Editing a minibinder against a flavin reductase family protein

The target is a flavin reductase family protein from Actinomycetes.

Target sequence: MNHENGFISPAPAAEFRAAMAEVCTPISVVTTVEDGRPYGTTVSAFLSLSMTPPMVLVSLGKQSHLLEVMRRTSAFGLNVLATGQSEFALHFGTKAPDKFSGIDWSYECGSARLPGVAVWVAGTVDTFVEGGDHVLMLGNVAAADTTELAPLTYHAHAFGTHHRFAEAS

Starting binder sequence: RELRLEFDEDVSDEDQEKMIDIAQDVFDEYDDSGLSNILIAALIFQALDDYGFDIDKVDIVIENDDGEEEKFNAKDYEFQ

Predicted complex (target, then binder):
Amino acid sequence: MNHENGFISPAPAAEFRAAMAEVCTPISVVTTVEDGRPYGTTVSAFLSLSMTPPMVLVSLGKQSHLLEVMRRTSAFGLNVLATGQSEFALHFGTKAPDKFSGIDWSYECGSARLPGVAVWVAGTVDTFVEGGDHVLMLGNVAAADTTELAPLTYHAHAFGTHHRFAEAS
Amino acid sequence: RELRLEFDEDVSDEDQEKMIDIAQDVFDEYDDSGLSNILIAALIFQALDDYGFDIDKVDIVIENDDGEEEKFNAKDYEFQ
């Protein structure tokens, strides 16, 4: 317990990381396009922010190259990955200089849509908000498209997917 | 291929052994998956980070069947 001098200290980073590893998350690749060139990075910290107007929230590290580009483009693509796309999740987590080489992406709604994703949401940046070592991108949604594909998840050190209780035949 | 970890001087023997066990388990699970070395290394770094280890103090080395090695450090990746 961090109580020695009568104040409460922040939790140790290791304990916090271990706790968050037990939270099942969907996985996305967030994208933007500048001068015909796509940029993207893997993100699990995203959510539906608002219905009226339709908005999303995406959390990006302060040092993210995607964030740097997105401050200029003010456009975003949110590619929610499907269960078969763990390789995209890993690939877009690297610092490779041309992550989109050999990928059949398409330019849609001002951003880059990856092939075969479970959900596509795209639009424009409303604002950026500081949050510790991250920046929150609040995005206005201009396009949303879904598929029948099951989502890719990460939980307890492993990729997985969602199975509905009704499948227990 | 074969996995090896290289540690900063400050990493205790106990932490080294734990990180090796975790990394080897991930490597064994995904070695025949078709993933490239940089992507297997990404999975290993993510697992080490999930367990709370300082991944800046370890490098991942993968030796291919032809004897050539690739070395990766956490700075090659954009972890959340």

All structures and binding effects described here are computed predictions, and none has been measured.

The first design carries L35F, with essentially no predicted effect on binding to the target. Binder position 35 sits in a loop, where leucine rests against E87 and L90 of a target helix. Phenylalanine touches the same residues, so the larger ring finds no new partner. The starting sequence remains the working design.

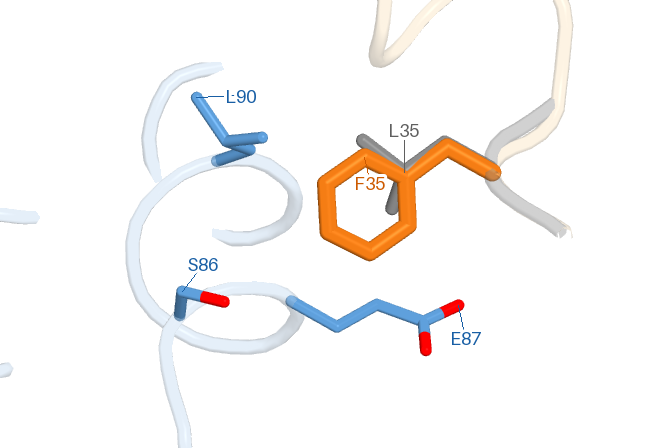
L35F near target S86, E87 and L90, with the old side chain gray, the new one orange and target residues blue. Throughout, dashed lines are the polar contacts of just the one model drawn; only those that persist from model to model count as bonds in the text.

The predicted effect of K75R+E78P, judged against the working design, is a large reduction in binding. Both binder residues lie in a loop near the C terminus. The K75 backbone hydrogen-bonds to target K95, while E78 hydrogen-bonds to target T41, pairs backbones with G93, leans on K95 and forms a salt bridge with K99. The variant cannot be placed reliably. Proline lacks both a carboxylate and a backbone NH, making it the likelier culprit, though the edits are not separated.

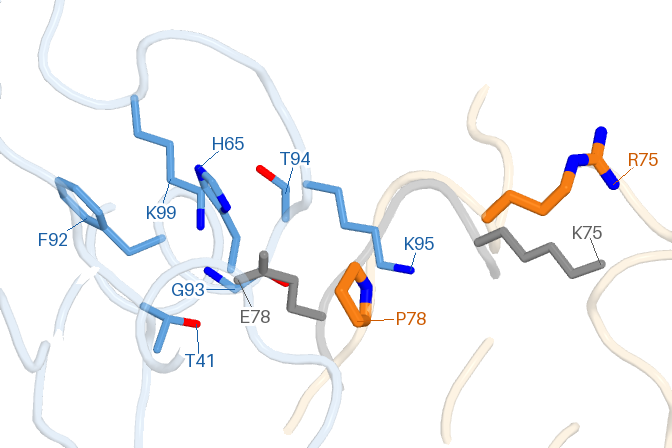
K75R+E78P with target T41, G93, K95 and K99.

Next comes D49E, and the predicted call is weaker binding. D49, in the binder's second helix, forms a salt bridge with target R17. Glutamate keeps the charge but holds it one methylene farther out, which may suit that pairing less well. With no dependable model of the complex, this stays a guess.

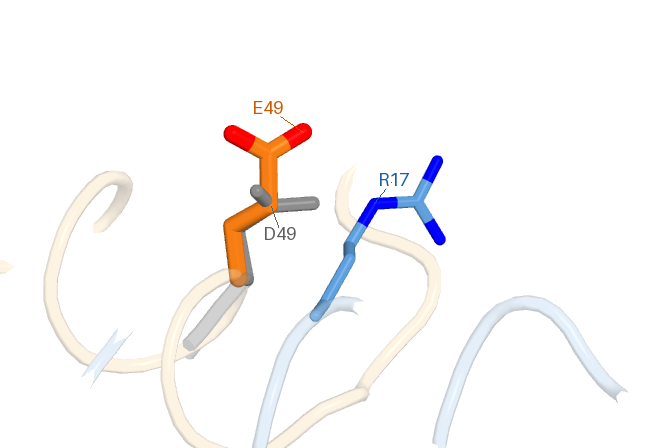
D49E beside target R17.

L39R+E78K is predicted to be strongly unfavorable. Binder L39, in the second helix, lies against target E87 and L90, and arginine brings a charge to that partly nonpolar contact. Lysine at 78 reverses the charge facing target K99, plausibly turning attraction into repulsion. No clear binding arrangement emerges, and either edit could be responsible.

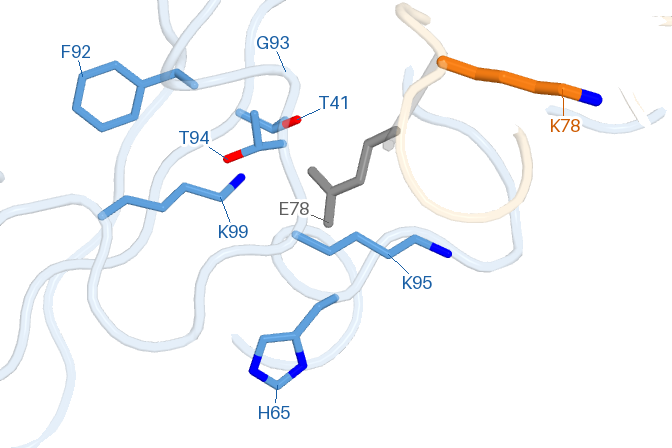
E78K overlaid on the earlier design's pose, with target T41, G93, K95 and K99.

Against the working design, the computed effect of Y77E is a large loss of binding. The binder's loop tyrosine rests on target T94. The variant has no trustworthy placement, but this single edit suggests that the ring supplies packing or loop support that a flexible, charged side chain cannot.

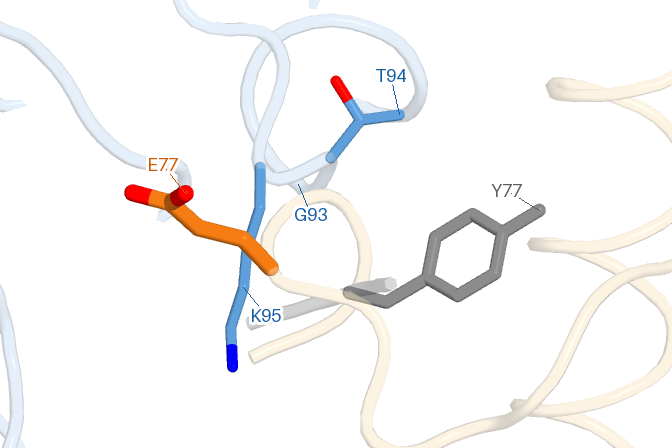
Y77E overlaid on the earlier design's pose, with target G93, T94 and K95.

For L39Q+L43F, the prediction is much weaker binding. These binder leucines sit a helical turn apart and share target L90, with L39 also reaching target E87 and L43 reaching F159. Glutamine may be too polar here, or phenylalanine too bulky. The modelled complex is too uncertain to say which.

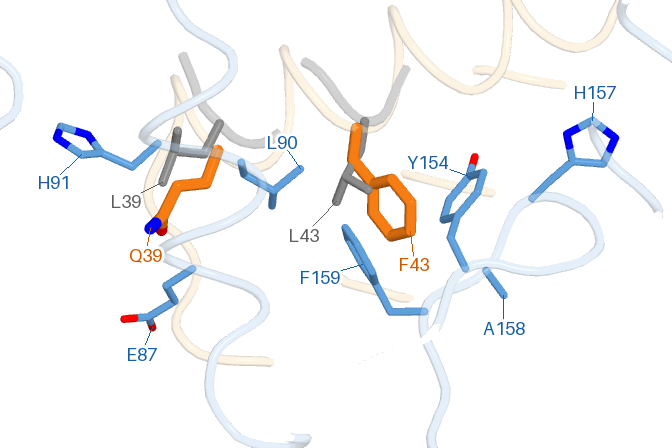
L39Q+L43F with target E87, L90, H91 and F159.

Q46V comes out about neutral for predicted binding. Glutamine in the binder's second helix lies against target Y154, and valine does too, so the amide appears dispensable. Elsewhere, binder L35 loses touch with target L90 at no evident net cost. The working design is still the starting sequence.

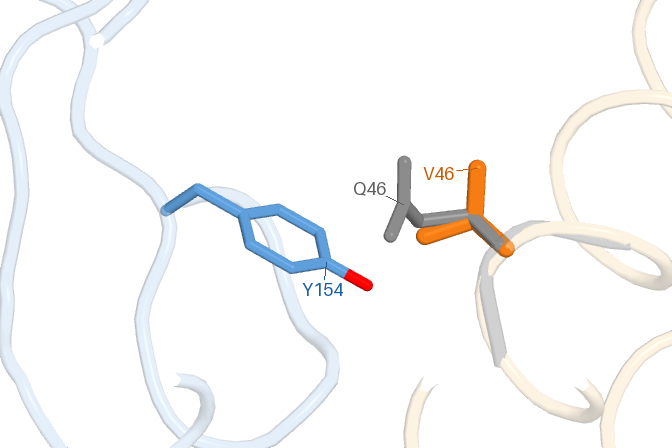
Q46V beside target Y154.

The predicted effect of L39Y on binding is an improvement. Tyrosine keeps the leucine's contacts with target E87 and L90, and also reaches H91, both touching it and hydrogen-bonding to it. A ring tipped with a hydroxyl seems well matched to a helix face that mixes nonpolar and polar groups. L39Y enters the working design.

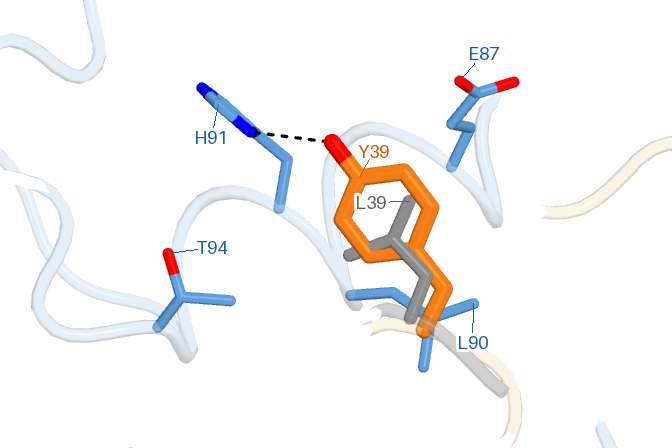
L39Y with target E87, L90, H91 and T94.

With I38V+D49E, the predicted call is reduced binding. Both edits are in the binder's second helix. I38 sits against target T94, which the shorter valine only grazes. E49 still touches target R17 but without the aspartate's salt bridge, consistent with the decline for D49E alone. The binder's Q80 backbone also loses its hydrogen bond to target H134. How much the valine adds to the cost is unclear.

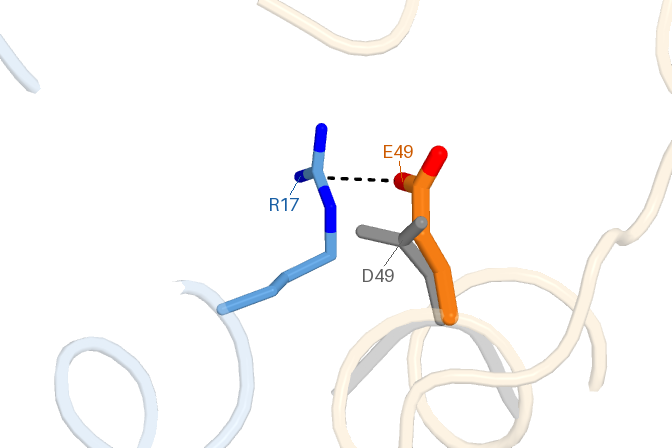
The D49E edit with target R17.

D49W+Q80N is favorable in the prediction. Tryptophan trades the salt bridge for packing against target R17, a common pairing of an aromatic ring and arginine, and the binder's F53 backbone gains a hydrogen bond to R17. At the binder's C terminus, Q80 bonds to the target's G61 backbone and, through its own backbone, to H134. The shorter N80 bonds to target T41 and the backbones of T42 and G61. Either site could explain the gain, and both edits are carried forward.

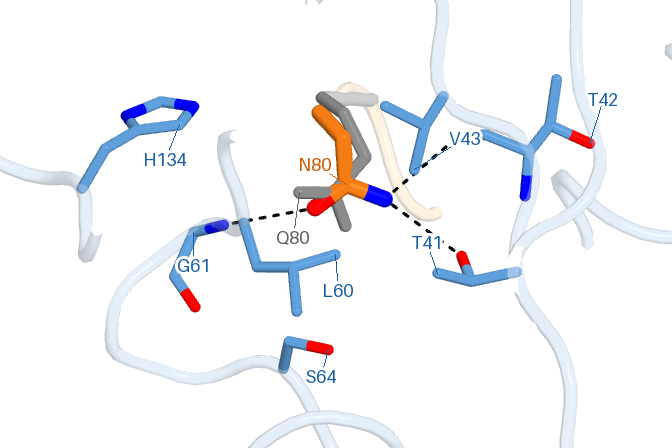
Q80N with target T41, T42, G61 and H134.

Judged against the updated working design, Y39E+E78D brings a large predicted reduction in binding. Binder E39 retains target L90 but gives up the packing and hydrogen bond with H91. Binder D78 keeps the contacts with target T41, G93 and K95 but loses the K99 salt bridge, presumably for lack of reach. Binder N80 also lets go of the target's T42 backbone. Keeping a charge, as E78D does, is no guarantee of keeping its interaction.

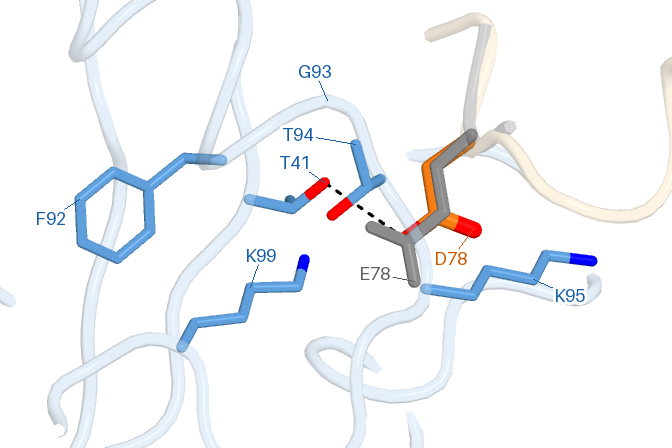
E78D with target T41, G93, K95 and K99.

Then there is L43G+E78T, predicted to weaken binding sharply. Glycine strips away the binder side chain that meets target L90 and F159, leaving only a glancing contact with L90, and may loosen the helix. Threonine at 78 holds on to target G93 and K95 but not T41 or K99. Binder Y30 and Y39 pick up target L90 and E87 respectively, while binder L35 loses L90 and F53 loses its bond to R17. The blame cannot be divided between the edits.

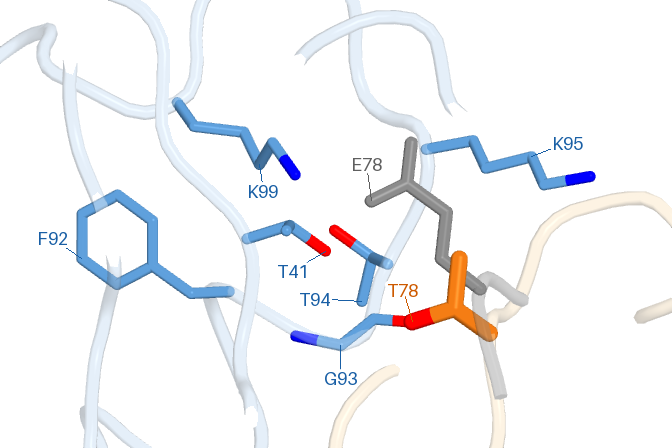
E78T with target T41, G93, K95 and K99.

D10S+K75N is predicted to be favorable for binding. Binder loop position 10 has no consistent target contact with either residue. At 75, asparagine preserves the backbone hydrogen bond to target K95 and adds one from its side chain. Replacing a positive charge near that lysine with a neutral acceptor is a plausible explanation, though an indirect contribution from D10S cannot be excluded. Both join the working design.

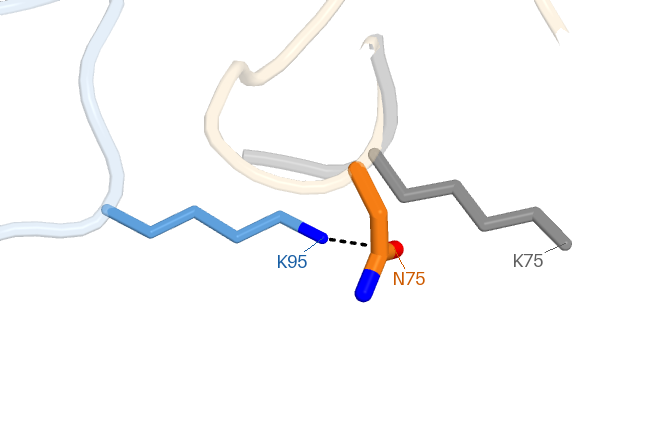
K75N beside target K95.

The modelled effect of Y39M+Q46L is a large reduction in binding. In the working design, binder Y39 spans target E87, L90, H91 and T94. Methionine touches only L90 and H91 and loses the hydrogen bond. Leucine at 46 hardly meets target Y154, and binder N75 loses its side-chain bond to target K95. Hydrophobicity alone seems insufficient at this pair of helix positions.

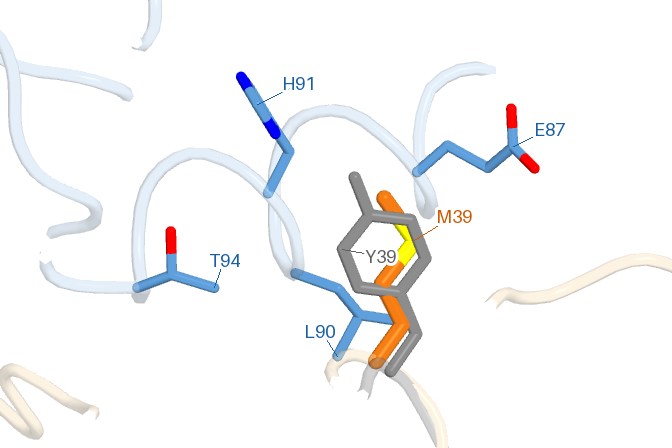
Y39M with target E87, L90, H91 and T94.

On D76Y+N80S, the predicted call is far weaker binding. Binder position 76 pairs backbones with target K95, and tyrosine preserves that bond. Serine at 80 makes no lasting target contact, giving up the asparagine's bonds to T41, T42 and G61. That points to N80S, but the side-chain bond from binder N75 to target K95 also disappears, so the neighboring tyrosine may share the cost.

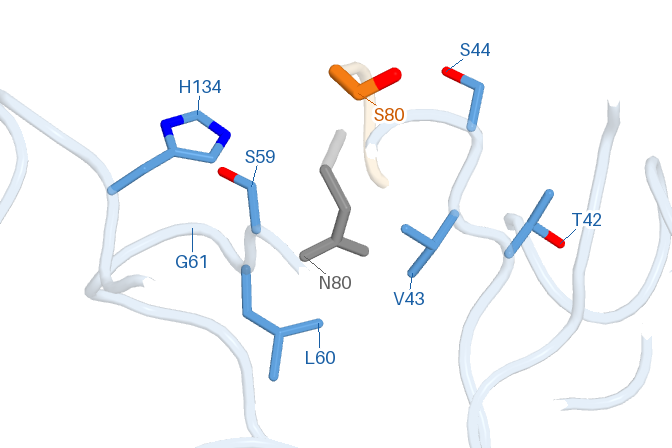
N80S with target T42, S44, G61 and H134.

W49N+Y51H is computed to be unfavorable. Binder N49 replaces the tryptophan's packing on target R17 with backbone and side-chain hydrogen bonds, while binder H51 touches target H157 as the tyrosine does. Elsewhere, binder D50 loses its backbone pairing with target A18, and N75 its side-chain bond to target K95. The new bonds apparently fail to cover these losses, though neither edit is tested alone.

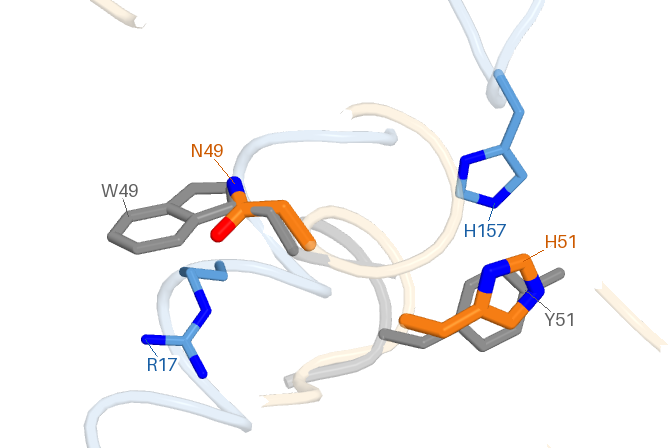
W49N+Y51H with target R17 and H157.

The best design overall carries D10S+L39Y+D49W+K75N+Q80N. It is predicted to bind far better than the start, and its interface is modelled with confidence.

Final binder sequence: RELRLEFDESVSDEDQEKMIDIAQDVFDEYDDSGLSNIYIAALIFQALWDYGFDIDKVDIVIENDDGEEEKFNANDYEFN

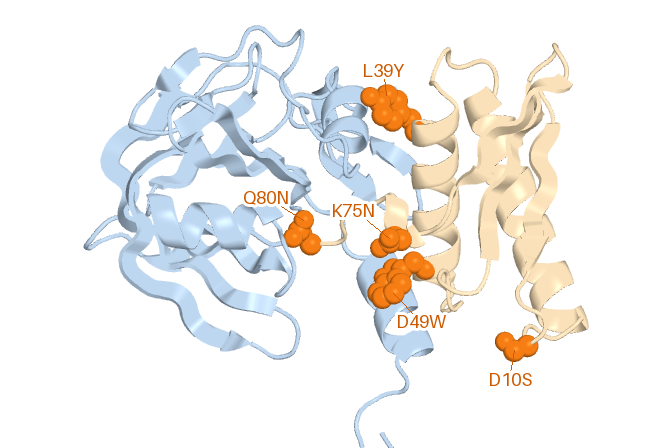
The whole final complex, with the target pale blue, the binder pale orange and side chains that differ from the start as orange spheres.

For this target, the predictions favor a binder that grips with its second helix and C-terminal loop. Around target E87, L90, H91 and T94, they favor nonpolar packing from binder L35, I38 and L43, plus a tyrosine at 39 that can bond to H91, the only gain traced to a single edit. Farther along the helix, the best design lays W49 against target R17, hydrogen-bonds D50 to target Y154 and H157, and rests Y51 on H157. Phenylalanine at 35 and valine at 46 are tolerated without evident benefit.

In the binder's loop, the predictions favor asparagine at 75 beside target K95, tyrosine at 77 on T94, glutamate at 78 reaching T41 and K99, and asparagine at 80 bonding to T41, T42 and G61. They argue against glutamate at 49 or 77. With less certainty, since the evidence comes from paired edits, they also argue against replacing E78 or L43, putting a charge at 39, or shrinking N80 to serine.